The binder covers a patch of a cysteine-rich CPCC domain-containing protein from Rhodobacterales. The patch combines the largely hydrophobic face of a helix near the target's N-terminus with neighboring strands and glutamate-rich loops.

Target sequence: MSDKKPNISDMFVTLIAKMEARDLSGAKDIDGWFLCPCCQQPTLTEREEYETCPLCLWIDDGQDDGDADDLLPMSENEQTLTQARANFADHGDRFTADASRDAVVQTPARKAALRYLEEVRAGKPFDIEAFHTRLAKLEEHP

The starting binder is a helical miniprotein of 74 residues: MNEELLEKFLEKLEEESESAYKMFTRFLEKNGELIEELFSNPEQIKEVIDVLKKAKIKHEKITVIEEALEEILQ

Predicted structure:
Amino acid sequence: MSDKKPNISDMFVTLIAKMEARDLSGAKDIDGWFLCPCCQQPTLTEREEYETCPLCLWIDDGQDDGDADDLLPMSENEQTLTQARANFADHGDRFTADASRDAVVQTPARKAALRYLEEVRAGKPFDIEAFHTRLAKLEEHP
Amino acid sequence: MNEELLEKFLEKLEEESESAYKMFTRFLEKNGELIEELFSNPEQIKEVIDVLKKAKIKHEKITVIEEALEEILQ
Repeated sequence: MSDKKPNISDMFVTLIAKMEARDLSGAKDIDGWFLCPCCQQPTLTEREEYETCPLCLWIDDGQDDGDADDLLPMSENEQTLTQARANFADHGDRFTADASRDAVVQTPARKAALRYLEEVRAGKPFDIEAFHTRLAKLEEHP
Repeated sequence: MNEELLEKFLEKLEEESESAYKMFTRFLEKNGELIEELFSNPEQIKEVIDVLKKAKIKHEKITVIEEALEEILQ
């Protein structure tokens, strides 16, 4: 009978509990690039380092399949990983369709990166160098 | 809010752990009111320190944050 507004110490209790339950030792990589848990593309240099994925814009707070439905208080994502994954599958970034129109500029570089992945899904062999060349242009002109 | 304490805290995080710094600055961008309250209230800082000390697994990020909070209380 004592529920109150969240305070910062409760948020840290939650964060610590999630960090302690998490096991990222089996995280997948391709040539040293870890897969972003949202878009599943090899875009991250490490896991759980709060790196922003340049493709889907997910901020990697360490969430993965095991806590994909959690809304974590310390993360700037403001959505569950499950929601972010659905948004990426739908339109190519973690934001809702409405928020994406304001938050993400559909530059030629972004369109080219997403089209490359469509071509791979359609049968083109994945080439990590070709992918990262496109990511580099995306980071120059987000 | 005590902006000087927050600045000292963030400088310590950045010096000791880029990861802890990124985590906290992300939190600050979205939870500014909670952070302002924390750095205006030594009792809340002590509560957070106590929580961080109870962590069973001492991740680098947790250790650096705890030590930086203790330092600004001195």

Every structure and outcome here is computed, not measured. Each design adds mutations to the working design, the best binder so far, and is compared with it.

What happens with L52→I + K56→I + I57→L, in the binder's third helix and the loop after it?

Result: A large predicted loss. Before the change, L52 rests on target F12, and the backbones of K56 and I57 hydrogen-bond to target E20. The new side chains may disturb that fit, but no reliable complex emerges to show how.

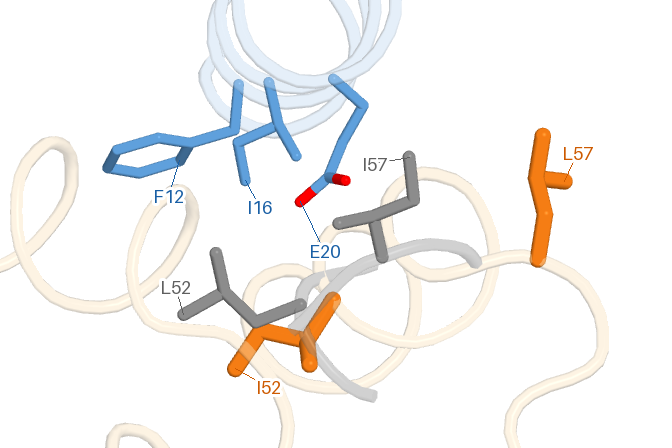
L52→I and I57→L near target F12, I16 and E20, with old side chains gray, new ones orange and target residues blue. These views use one predicted model apiece and draw its polar contacts as dashes; the discussion ignores those that don't recur across predictions.

How does R26→A + L34→N, in the second helix, fare?

Result: Predicted affinity is far lower, and the binder's placement is uncertain. R26 hydrogen-bonds to target T52 and the Y50 backbone and forms a salt bridge with target E76, none of which an alanine side chain can do. Polar asparagine also replaces a leucine lying against target M11. Either mutation could be responsible.

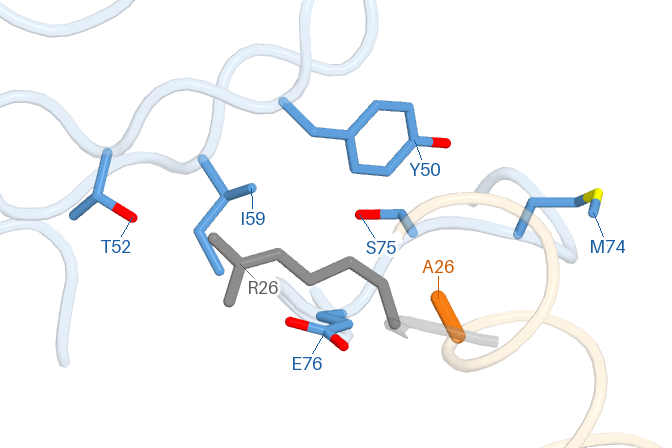
R26→A near target Y50, T52, I59 and E76.

What about R26→Y + K30→R, a turn apart on that helix?

Result: Computed binding goes up, and this becomes the working design. Y26 gives up the arginine's polar bonds but lies against target Y50, I59 and E76, while R30 keeps the lysine's salt bridge to target E78. Packing may make up for the lost bonds, though neither mutation is tested alone.

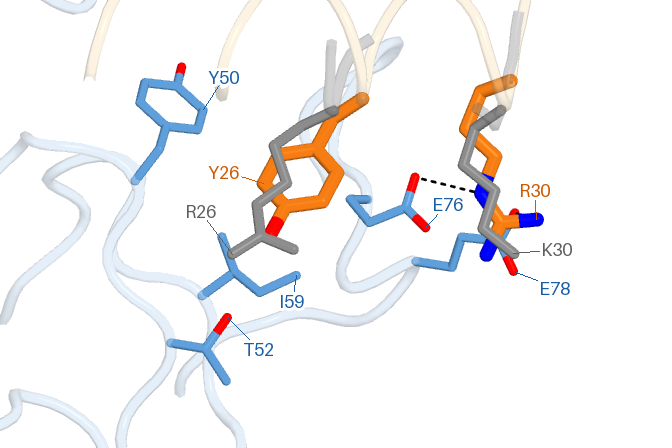
R26→Y and K30→R near target Y50, I59, E76 and E78.

What does Y26→M + K56→E do?

Result: This design is expected to be a much weaker binder. M26 still touches target Y50 and I59 but no longer E76. Position 56 loses its contact with target E20, plausibly because the two glutamates repel, although the binder's K58 and H59 now bond to E20 through their backbones.

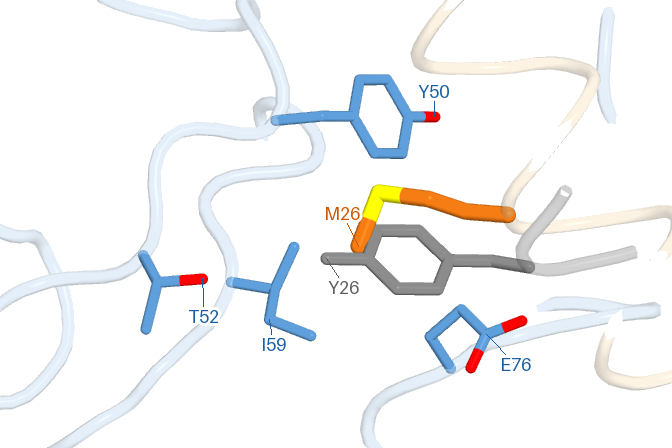
Y26→M near target Y50, I59 and E76.

How does the binder respond to M23→E + Y26→L + L52→I?

Result: Predicted affinity falls sharply, with no dependable model of the complex. M23 ordinarily sits against target L15 and Y50. Burying a charge there would probably be costly, but the accompanying mutations prevent a firm attribution.

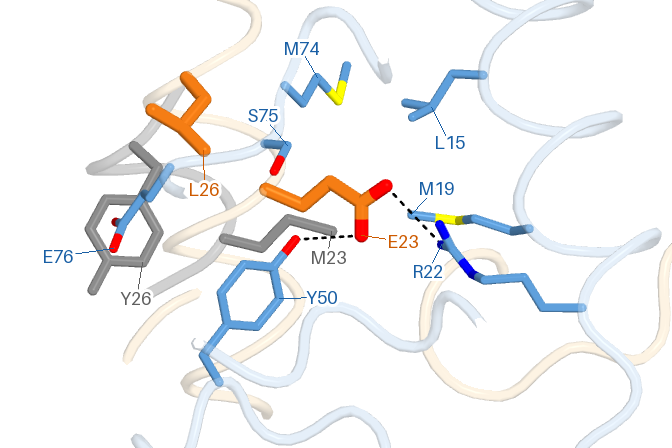
M23→E and Y26→L near target L15, M19, Y50 and E76.

What comes of L52→K + I65→L, in the third and fourth helices?

Result: The pair is predicted to be very damaging. Both original residues touch target F12, whose aromatic ring likely suits leucine better than charged lysine. The new complex is too uncertain to confirm this.

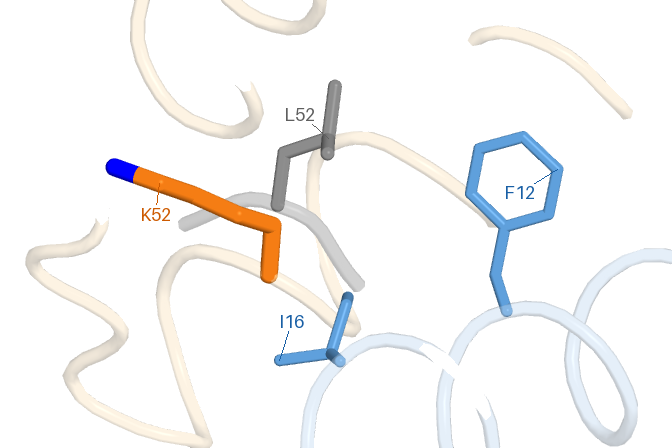
L52→K near target F12 and I16.

What is the effect of E29→D + K56→Q?

Result: Computed binding goes down steeply. The shorter D29 still places a negative charge near target E76, and Q56 loses hold of target E20. The third helix appears to shift too, as V51 and L52 leave target F12. Since glutamine is neutral, repulsion alone cannot explain the lost contact at position 56.

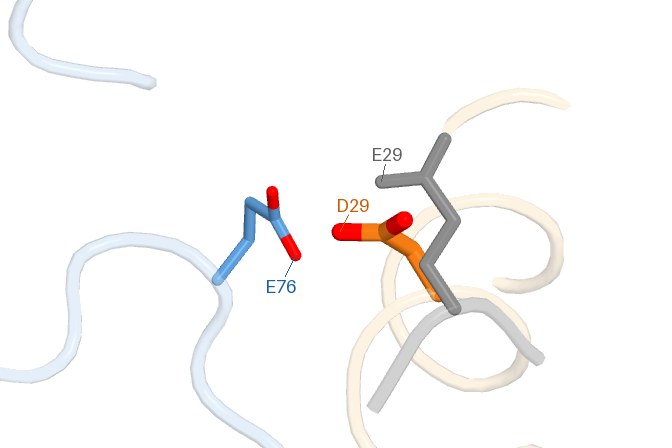
E29→D near target E76.

And K22→N + K61→L, in the second and fourth helices?

Result: A predicted loss. K22 lies along target Y50, which the shorter asparagine only grazes. L61 touches target M19 but gives up the lysine's contact with Y50 and its hydrogen bond to the target E48 backbone. Long, positive side chains may suit this acidic edge better.

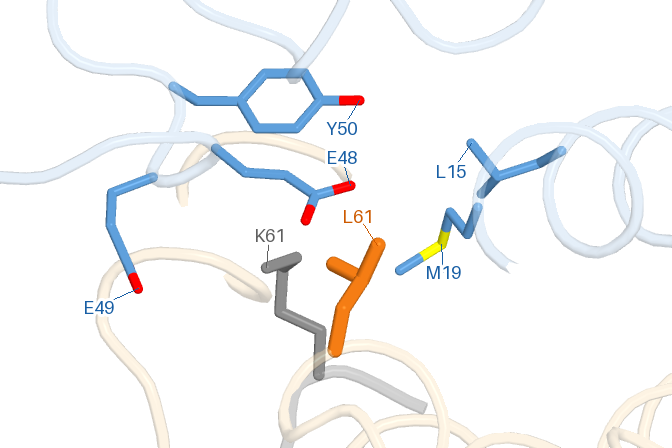
K61→L near target M19, E48 and Y50.

How do the conservative mutations L38→I + I57→L turn out?

Result: Predicted affinity is much lower, and no convincing bound arrangement is found. The original residues meet target I8 and E20, respectively. Leucine and isoleucine differ only in branching, so shape may matter, but the contacts offer no firm explanation.

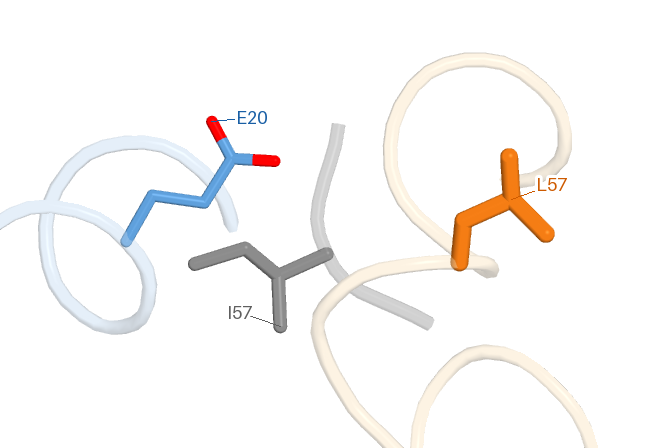
I57→L near target E20, with the variant laid onto the earlier design's pose.

Where does K22→R + Y26→S + I62→L lead?

Result: To a predicted gain, and a new working design. R22 hydrogen-bonds to the target Y50 backbone and forms a salt bridge with target E76, much as R26 did at the start. The small S26 touches target M74 and may leave room for that arginine. L62 reaches target L15, I16 and E20, beyond the M19 that isoleucine touched. The credit belongs to the combination.

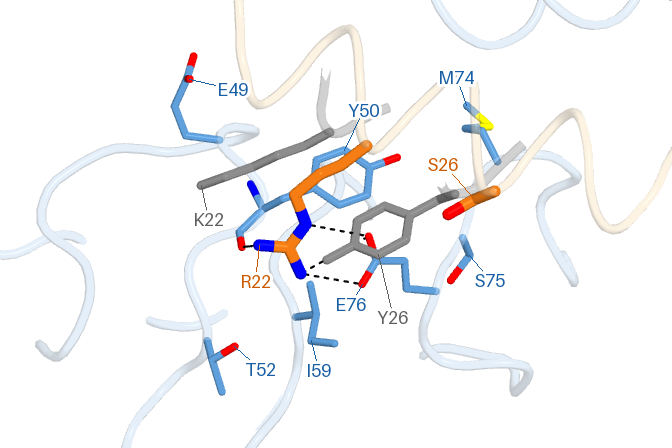
Y26→S and K22→R near target Y50, M74 and E76.

What difference does S19→A + V51→I make?

Result: The pair is predicted to be tolerated, with about the same binding, so the working design stays. A19 still touches target E49 without the serine's hydrogen bond. I51 settles against target S9, which valine only brushed. That hydrogen bond seems dispensable, unless new contacts offset its loss.

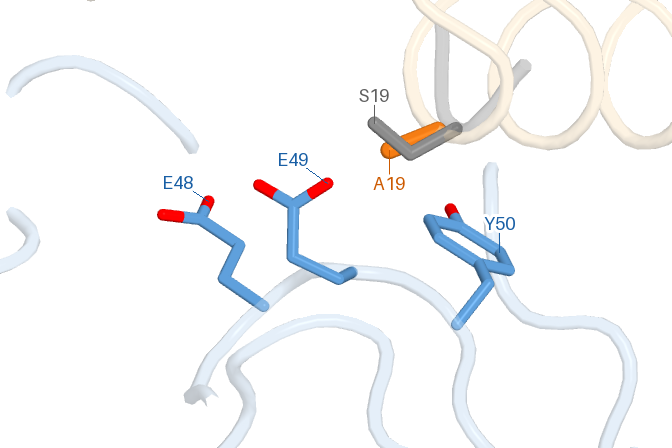
S19→A near target E48, E49 and Y50.

What happens with E16→K + I57→V, in the first helix and the loop after the third?

Result: This design is expected to be a stronger binder and is carried forward. V57 keeps contact with target I16 but leaves E20, while R22 switches its salt bridge from target E76 to E49. Binder position 16 has no lasting target contact before or after, though lysine could favor this acidic target from a distance. Their separate contributions are unknown.

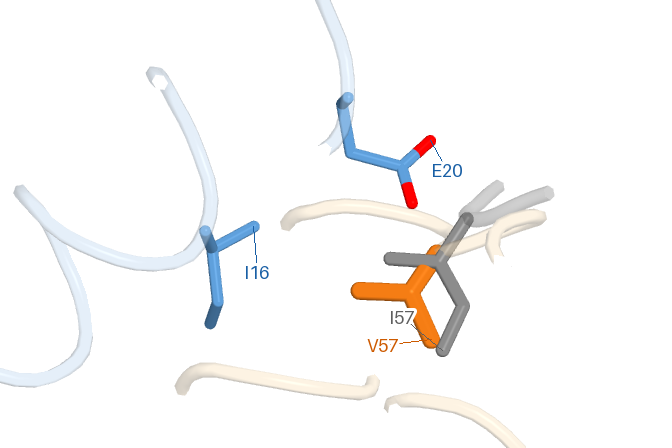
I57→V near target I16 and E20.

How does V51→I + L52→I, at adjacent positions in the third helix, fare?

Result: Computed binding goes down. Position 51 trades target V13 for S9, and position 52 nearly loses target I16. R22 also lets go of target E49. Isoleucine branches closer to the backbone than leucine, which may limit its reach from position 52.

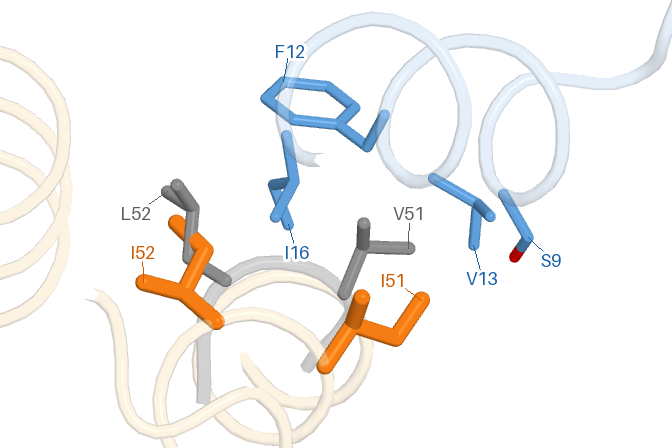
V51→I and L52→I near target S9, V13 and I16.

What does F27→L + L52→I do?

Result: Predicted affinity is lower. F27 spans target L15, Y50 and M74, whereas L27 keeps only M74 of these and picks up F12. I52 moves from target I16 to F12, and binder N31 loses its hydrogen bond to the target M74 backbone. The aromatic ring probably fills this space better, although L52→I could also account for the loss.

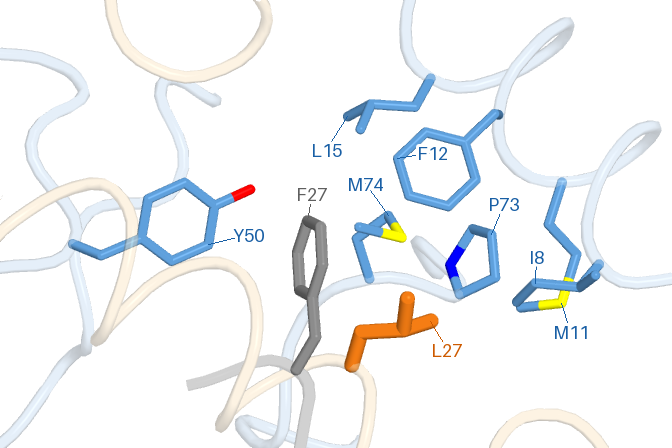
F27→L near target F12, L15, Y50 and M74.

What about V51→I + A55→K, a turn apart?

Result: A predicted loss. K55 lies against target I16, which alanine scarcely reached, but I51 again trades target V13 for S9, and R22 swings from target E49 back to E76. A charge beside the hydrophobic I16 may cost more than the extra contact returns.

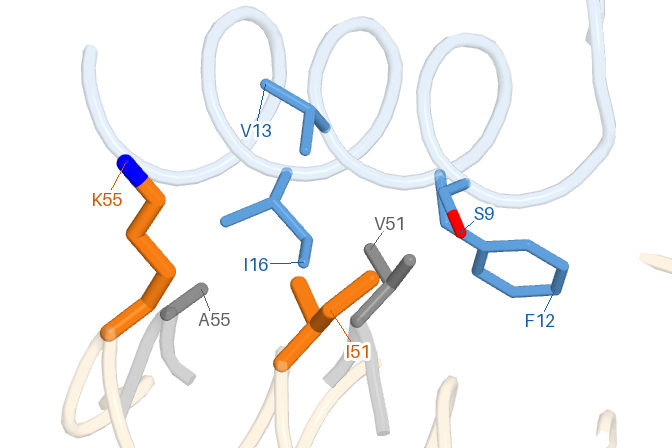
V51→I and A55→K near target S9, V13 and I16.

How does L52→I + A55→K compare with the working design?

Result: It is expected to be a far weaker binder. K55 meets target I16 while I52 almost loses it. The previous design also has K55 and suffers less, suggesting that L52→I is more costly than V51→I here. These modest contact changes do not explain the size of the drop.

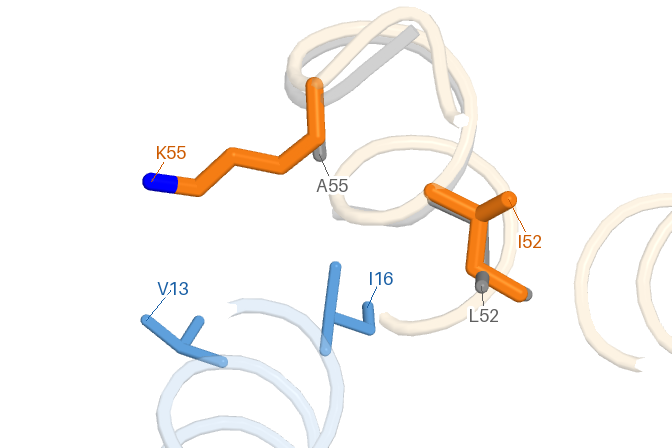
A55→K and L52→I near target V13 and I16.

What comes of L38→I + V48→I, in the second and third helices?

Result: The pair is predicted to be damaging. I38 stays on target I8, and I48 adds I8 to the valine's contact with target F12. Farther away, R22 loses its bonds to target E49 and S26 leaves target Y50. The added bulk may nudge the binder out of position.

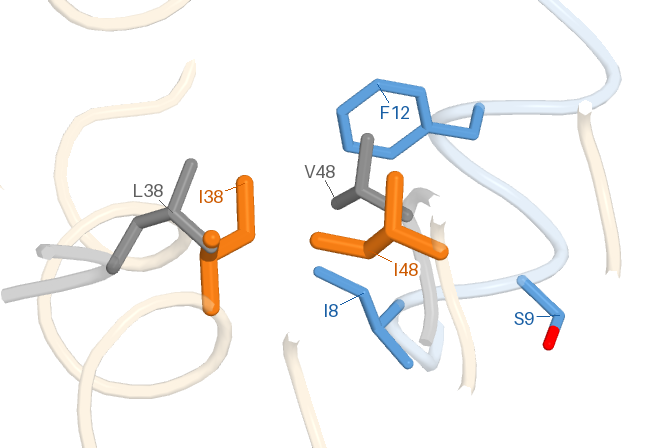
V48→I and L38→I near target I8, S9 and F12.

The best design overall is the one reached with E16→K + I57→V. Relative to the start it carries E16→K + K22→R + R26→S + K30→R + I57→V + I62→L. Its modelled interface is confident, and its predicted affinity is far higher.

Final sequence: MNEELLEKFLEKLEEKSESAYRMFTSFLERNGELIEELFSNPEQIKEVIDVLKKAKVKHEKLTVIEEALEEILQ

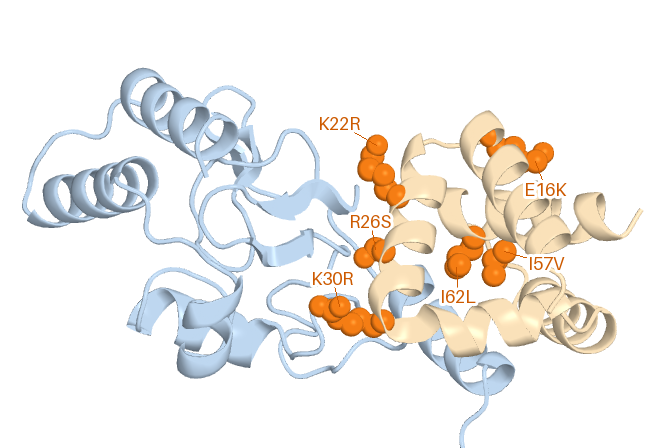
The whole final complex, with the target pale blue, the binder pale orange and side chains that differ from the start shown as orange spheres.

Against the target's helix, the predictions favor closely fitted hydrophobic side chains: binder L34 and L38 on target I8, V48 on F12, V51 on V13, L52 and V57 on I16, and L62 on I16 and M19. Binder M23 and F27 bridge from that helix to target Y50.

Around the acidic edge, they favor long, positive side chains: binder R22 at target E49, R30 at E78 and K61 at the E48 backbone. Binder position 26 is compatible with tyrosine, or with serine alongside R22, and the loop after the third helix offers backbone hydrogen bonds to target E20.

The predictions disfavor designs that put charges against the hydrophobic face, shorten K22 while making K61 nonpolar, or replace K56 or F27. Even similar residues call for care, since every design with isoleucine at binder position 38 or 52, or leucine at 57, is a predicted loss. Because the mutations come in combinations, these preferences are inferences about each position.